Mutating a nanobody against a YgjP-like metallopeptidase domain

The surface that the nanobody covered consisted of a proline-rich loop, the helix that follows it, and a second short stretch, distant in sequence, where another helix gives way to a loop. It mixed hydrophobic side chains with charged ones and exposed backbone. The target was a YgjP-like metallopeptidase domain-containing protein from Eubacteriales, and the sequence used may be just one domain of it. All structures and binding effects described here were computed, and however plausible they look, none was measured.

Target sequence: MEGVHITRSRRKSIELSIDDNLQIAVKAPLWVTDRAIDHFIAQKADWISRQKAAKAAYLQAHPPLTEAEVEALRRRAKAELPPRVAYYSQILGVTPTGIKITSAKKRFGSCNGKNSICFSLYLMQYPQAAIDYVVVHELCHIRHHDHSPAFYRLVESVLPDYKERERLLRR

Starting nanobody: QVQLVESGGGLVQAEGSLRLSCLVSGDIFSALIMGWYRQAPGKQREFVARILGDDAPHYADSVRGRFTISKDNSKKTLYLQMGSLQPEDTAVYYCRLDWGQAYWGQGTQVTVSS

Computed backbone of the complex, before any changes:
């Protein structure tokens, strides 16, 4: 179906949304037929029209970053994050196995089981204090693979004001 | 704290020019994304232009070729040079800075008469 993107997964219901290209995105249960999805879309035509109009207005007022702007953030992340990691790694007495920069939008950092650390390039839009908190947070995962009180005591030992820094990452 | 103060608005005839300024107070002028938005009466606020660090700027299609965004780091000032102004450019113009969250100035009125 033109203008419709269907993703099937283990779910109980059909979900409709409008993406940044103003296309209909459908998440459906594995057993739901294309015909059933077409019928569901037809029943929601009025809702879809209103959602497309609202999304178009939002995108006009808040254009997403261009590819050139995303690349600029990536360059800054690649230049600026490794020195901060090195600085805090010495304080914490840990050594990450690697640093990677991603374009993840849902989280700013991660640490895998091999102590490789990833940072989202979108982190670079935040104040230095918030950036440093994410760096310390991920480095602390080398010692504590959870978010226990022991993990946060370690974070606090390096950044006594970590709660204020974390708030900078929220809206 | 961060404060954004716009200036340079006023009344100008069609095809005229204005330069808007936004003075940024505080230590945050190194904020990565800075830009201009505008709001005409009865309309939603809309994007005009932005600059990311010292990189190439991005413009709304309606102003590309007529407006130029720039900044002066020593004066902590963001500029919008507006040329070939038309009545539809009439709006309150707002300076915006993204530093984790959005910071807005109070706005400066631009009125373009025919």
């Amino acid at each position: 179906m033109e203008g419709v993107h269907i993703t099937r997964s283990r779910r109980k219901s059909i979900e409709l949304s409008i993406d940044d290209n103003l296309q209909i995105a459908v998440k459906a249960p594995l057993w739901v037929t294309d015909r059933a999805i077409d019928h569901f879309i037809a029943q929601k035509a009025d809702w879809i029209s209103r959602q497309k109009a609202a999304k178009a207005a939002y995108l006009q007022a808040h254009p997403p970053l261009t590819e050139a702007e995303v690349e600029a953030l990536r360059r800054r992340a690649k230049a600026e994050l490794p020195p901060r990691v090195a600085y805090y790694s010495q304080i914490l007495g840990v050594t990450p196995t690697g640093i990677k920069i991603t374009s993840a939008k849902k989280r700013f950092g991660s640490c895998n089981g091999k102590n490789s650390i990833c940072f989202s390039l979108y982190l670079m839009q935040y104040p230095q204090a918030a950036i440093d908190y994410v760096v310390v947070h991920e480095l602390c995962h080398i010692r504590h693979h959870d978010h226990s009180p022991a993990f946060y005591r370690l974070v606090e030992s390096v950044l006594p004001d970590y709660k204020e820094r974390e708030r900078l990452l929220r809206r | 704290q961060v404060q954004l103060v716009e200036s340079g608005g006023g009344l100008v005839q069609a095809e005229g020019s204005l330069r808007l300024s936004c003075l940024v107070s505080g230590d945050i002028f190194s904020a990565l994304i800075m830009g201009w938005y505008r709001q005409a009466p009865g309309k939603q606020r809309e994007f005009v232009a932005r600059i990311l660090g010292d990189d190439a700027p991005h413009y709304a299609d309606s102003v590309r070729g007529r407006f130029t965004i720039s900044k002066d780091n020593s004066k902590k000032t963001l500029y919008l040079q507006m040329g070939s102004l038309q009545p539809e450019d009439t709006a309150v113009y707002y300076c915006r800075l993204d530093w984790g969250q959005a910071y807005w100035g109070q706005g400066t009125q631009v009125t373009v008469s025919s």

Residues are numbered sequentially along each chain, without an antibody numbering scheme. In the starting model, the binder's CDR2 loop lay along the target from P63 to L73, with framework residue F47 beside it. CDR1 reached the target's R76 and M124, and CDR3 met its Q125 and P127. Each variant carried one new mutation and was compared with the running best, initially the starting nanobody.

1. The first variant changed G to V at position 100, in CDR3, where the glycine's backbone formed a hydrogen bond with the backbone of the target's Q125. The mutation was predicted to destabilize the complex severely and was discarded. No reliable binding arrangement emerged, so new contacts could not be assigned. Glycine fits tight spaces and adopts backbone angles that are difficult for a β-branched residue, and either property may have mattered here.

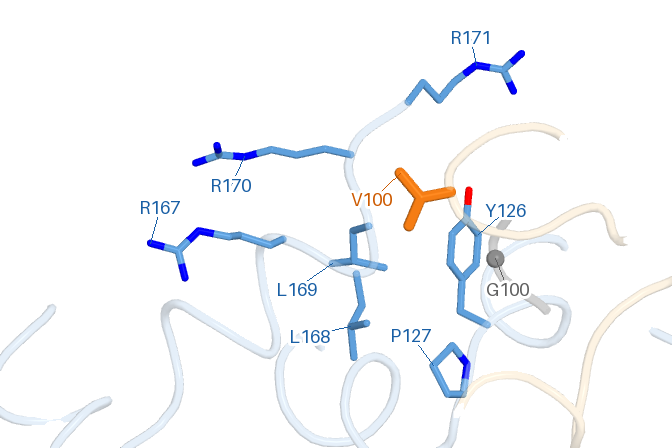
G to V at position 100, with the old residue in gray, the new side chain in orange and target residues, including Y126, P127 and R167 to R171, in blue. Only one of the repeated predictions is pictured each time, with dashes for its possible hydrogen bonds; the text counts only contacts that most of the models share.

2. In CDR2, A was changed to V at position 56. The alanine had no consistent contact with the target. The modelled interface improved, and this variant became the running best. The valine rested against the target's A68 and E69, suggesting that its two extra methyl groups reached a helix surface that alanine was too short to cover. The gain came even though the binder's R50 lost its nonpolar contact with E69, keeping the salt bridge, and G100 lost its hydrogen bond to Q125.

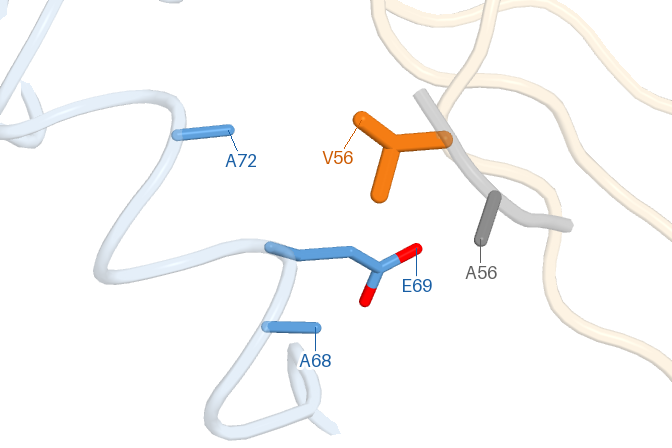
A to V at position 56, shown with the target's A68, E69 and A72.

3. Next came Q to R at position 101, a CDR3 residue with no lasting target contact. Predicted stability was essentially unchanged, and the glutamine was retained. The arginine found no partner either, so its added positive charge presumably had little to act on.

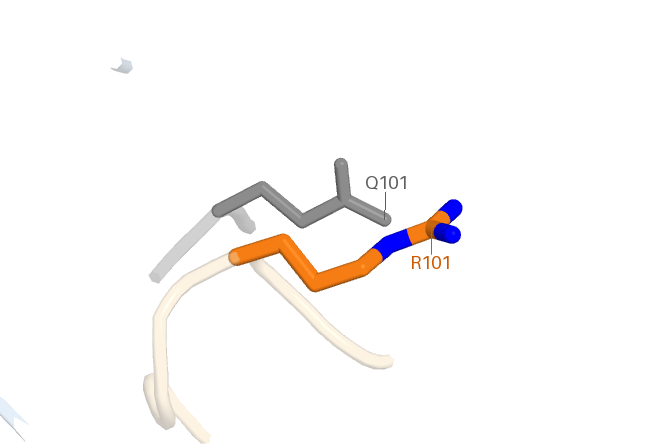
Q to R at position 101, with no target residue near enough to be drawn.

4. This variant replaced L with F at position 52, in CDR2, where the leucine lay against the target's E69 and L73. The substitution was computed to be strongly unfavorable, and the leucine stayed. The phenylalanine touched A72 and L73, no longer reached E69, and the binder shifted on the target. Both side chains are hydrophobic, so shape was the likely problem: a broad, rigid ring may not have fitted against the helix without displacing the nanobody.

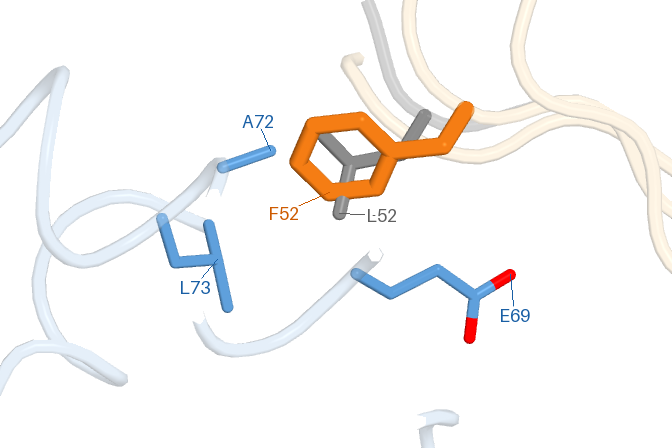
L to F at position 52, beside the target's E69, A72 and L73.

5. In CDR1, S was changed to G at position 30, where the serine made no regular contact with the target. The modelled interface was about as good as before, and the mutation was not adopted. The glycine also made no contact, while the binder's R50 lost touch with the target's L65. The serine side chain apparently contributed little.

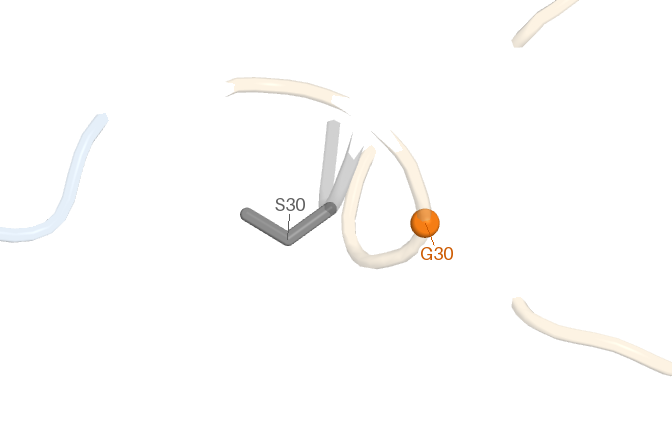
S to G at position 30, with the old binder laid onto the new pose and no target residue close enough to show.

6. Also in CDR1, L was changed to I at position 32. In the running best, this leucine touched the target's L73, R76 and M124. The exchange was computed to be roughly neutral, so the leucine remained. The isoleucine kept R76 and gained Q125 in place of the other two, while the neighboring binder residue I33 lost its own contact with Q125. The two isomers seemed to offer comparable ways of covering this patch.

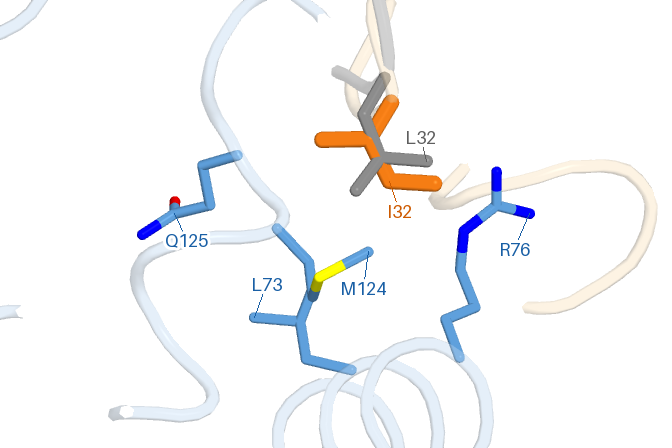
L to I at position 32, with the target's L73, R76, M124 and Q125.

7. The next mutation was R to N at position 50, in CDR2. The arginine hydrogen-bonded to the backbone of the target's P63 and P64, leaned on L65 and formed a salt bridge with E69. A large destabilization of the complex was predicted, and the variant was dropped. The model could not place the binder with any certainty. Arginine's long side chain ends in a positive group with several hydrogen-bond donors, well suited to backbone carbonyls and a nearby carboxylate. The short, neutral asparagine probably could not serve both the loop and the helix in this way.

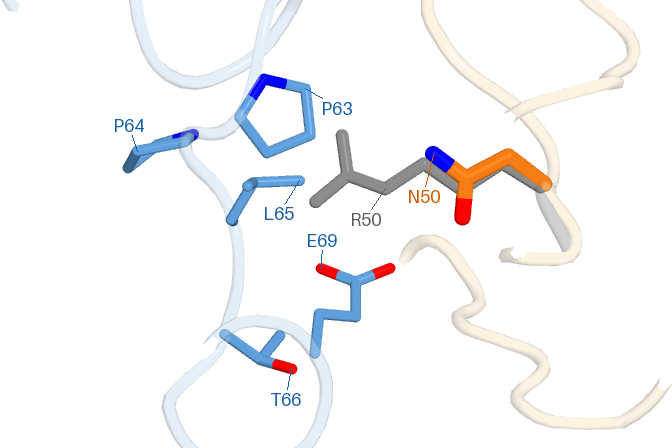
R to N at position 50, with the variant laid onto the earlier design's pose beside the target's P63 to T66 and E69.

8. The binder's L52, which contacted the target's E69 and L73, was varied again, with L to M at position 52. The modelled interface neither improved nor deteriorated appreciably, and the running best stood. Methionine made the same two contacts as leucine. Together with the phenylalanine variant, this suggested a site that accepted a flexible hydrophobic chain of about leucine's size but had little room for an aromatic ring.

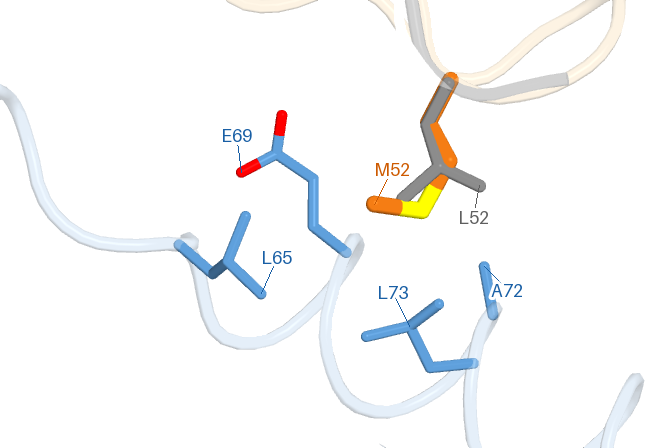
L to M at position 52, among the target's L65, E69, A72 and L73.

9. In CDR3, D was changed to S at position 98, where the aspartate formed a salt bridge with R171, the last residue of the target sequence. Computed stability hardly moved, and the aspartate was kept. The serine only grazed Q125, and the binder's framework residue E46 gained a hydrogen bond to the target's Q60. A salt bridge to a potentially mobile chain end may have been worth little, or the new hydrogen bond may have offset its loss.

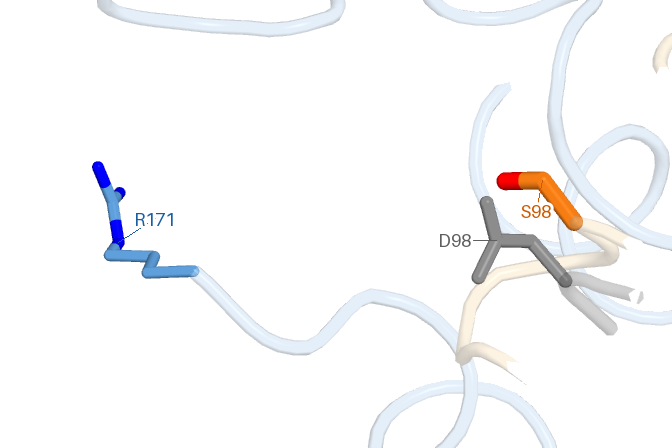
D to S at position 98, shown with the target's R171.

10. This variant carried I to W at position 33, a CDR1 residue that sat against the target's Q125. The mutation was predicted to destabilize the complex and was not carried forward. The tryptophan nevertheless touched L65, E69 and Q125 and hydrogen-bonded to Q125, while the binder's R50 lost its contact with L65. The large ring may have crowded the site that R50 occupied, although losing that same contact had made little difference in variant 5. Additional contacts did not guarantee a better fit.

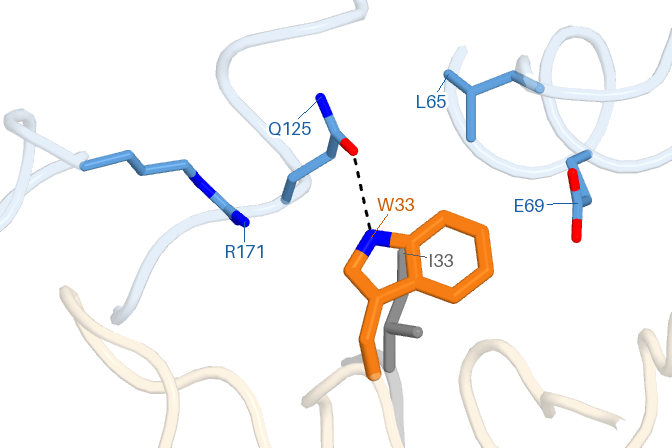
I to W at position 33, with the target's L65, E69, Q125 and R171.

11. In CDR2, P was changed to L at position 57. The proline, next to the binder's V56, had no persistent target contact. This mutation was computed to be favorable, giving a new running best that carried both V56 and L57. The leucine made no persistent contact either, so contacts did not explain the gain. Removing proline's backbone constraint may have let the neighboring residues settle more comfortably.

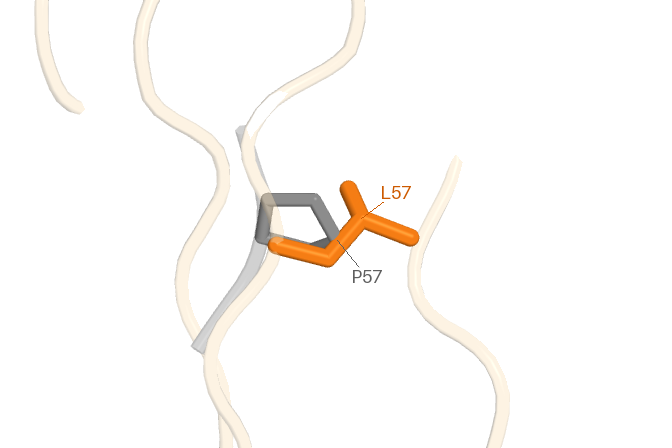
P to L at position 57, with no target residue within drawing distance.

12. The following variant changed L to V at position 32, where the binder's leucine now touched the target's L73 and R76. It was predicted to leave the complex about equally stable and was set aside. Like isoleucine earlier, the valine contacted R76 and Q125. The position thus appeared tolerant of aliphatic side chains, all three of which reached R76.

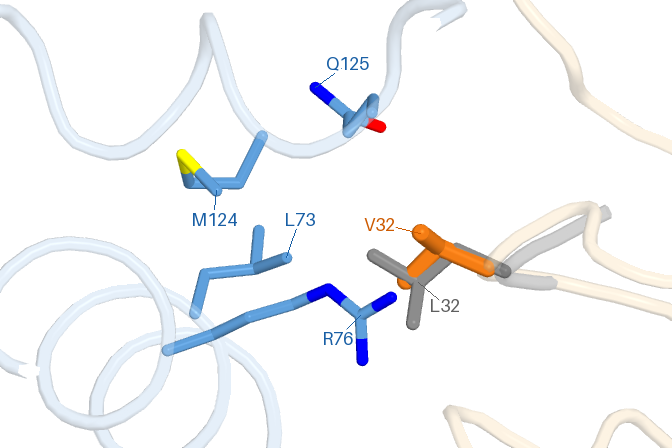
L to V at position 32, near the target's L73, R76, M124 and Q125.

13. In CDR1, I was changed to A at position 28, where the isoleucine did not consistently touch the target. The mutation was predicted to stabilize the complex, and A28 joined V56 and L57 in the running best. The alanine made no direct contact, but the binder's L32 regained its contact with the target's M124. The smaller side chain may have allowed CDR1 to adjust, though that contact alone was a weak explanation, since variant 6 had lost it with little effect.

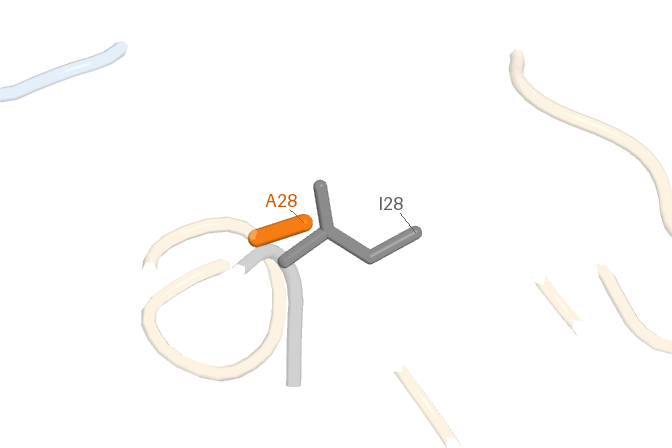
I to A at position 28, with no target residue close enough to appear.

14. Back in CDR3, G was changed to N at position 100. In the running best, the glycine once again had its backbone hydrogen bond to the target's Q125. The modelled interface deteriorated, and the glycine was retained. The asparagine touched P127 and L168 but lacked that bond, and the binder's L32 lost M124. Asparagine tolerates glycine-like backbone angles better than valine does, which might explain the smaller penalty, but its side chain still needed room.

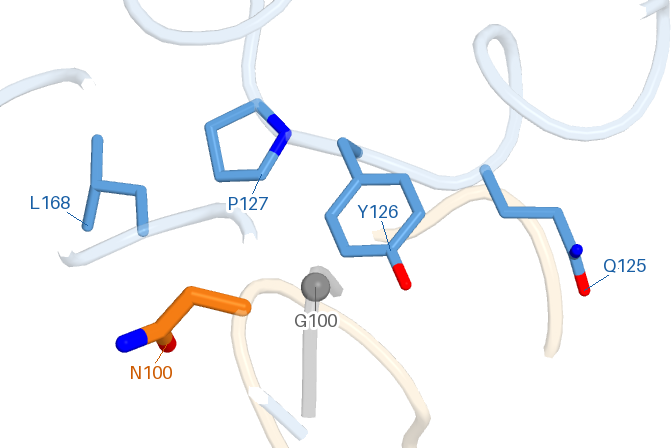
G to N at position 100, with the target's Q125, Y126, P127 and L168.

15. Another variant changed G to D at position 100, starting from the same glycine and its backbone bond to the target's Q125. This was computed to be highly unfavorable and was rejected. The aspartate lay against R171 without forming a salt bridge, the bond to Q125 was absent, and the binder's W99 gained a contact with the target's Y126. With hydrophobic, polar and charged replacements all faring worse, the simplest inference was that any of these side chains hindered the close approach of CDR3. A poorly compensated charge may have added to the cost here.

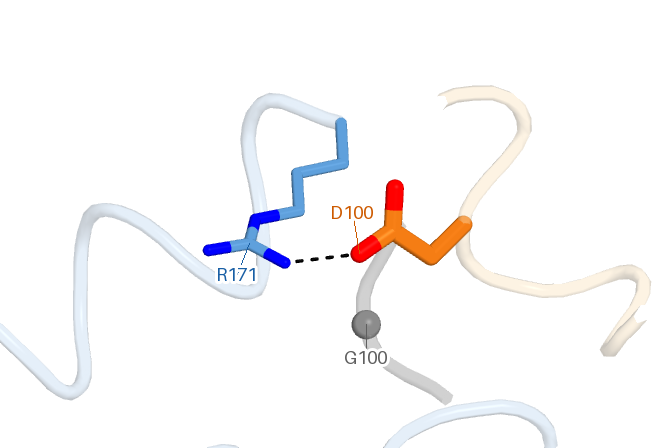
G to D at position 100, with the old binder laid onto the new pose and the target's R171 drawn.

The best design overall was variant 13, which combined I to A at position 28, A to V at position 56 and P to L at position 57. Its complex was predicted to be much more stable than the starting one, and its interface was modelled with confidence.

Final nanobody: QVQLVESGGGLVQAEGSLRLSCLVSGDAFSALIMGWYRQAPGKQREFVARILGDDVLHYADSVRGRFTISKDNSKKTLYLQMGSLQPEDTAVYYCRLDWGQAYWGQGTQVTVSS

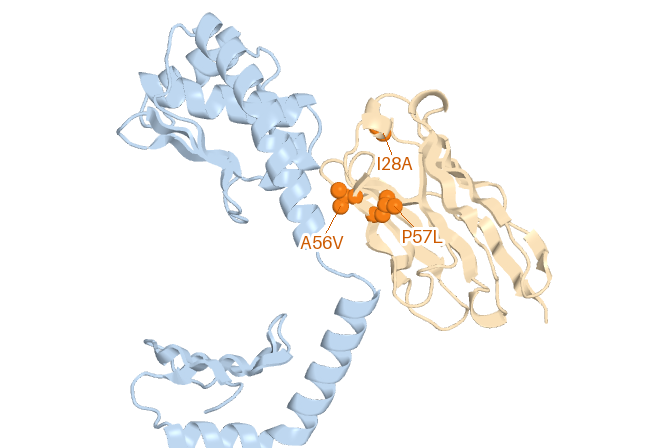
The whole final complex, with the target in pale blue, the binder in pale orange and the side chains that differ from the start as orange spheres.

The predictions favored a binder with arginine at position 50, linking the backbone of the target's P63 and P64 to E69, and glycine at position 100, close to the backbone of Q125. Along the target's helix, they favored moderately sized hydrophobic side chains: leucine or methionine at 52 against E69 and L73, valine at 56 against A68 and E69, and leucine, isoleucine or valine at 32 against R76. Isoleucine at 33 covered Q125. Away from direct contact, alanine at 28 and leucine at 57 were preferred, while the changes at 30, 98 and 101 made little difference.

The binder's E46, F47, H58 and W99 completed the modelled interface, meeting the target's A61, P63, T66 and P127, respectively, but were never varied. Elsewhere, the predictions argued against large aromatic rings at 33 and 52, against trading R50 for a short neutral residue, and against adding a side chain at position 100.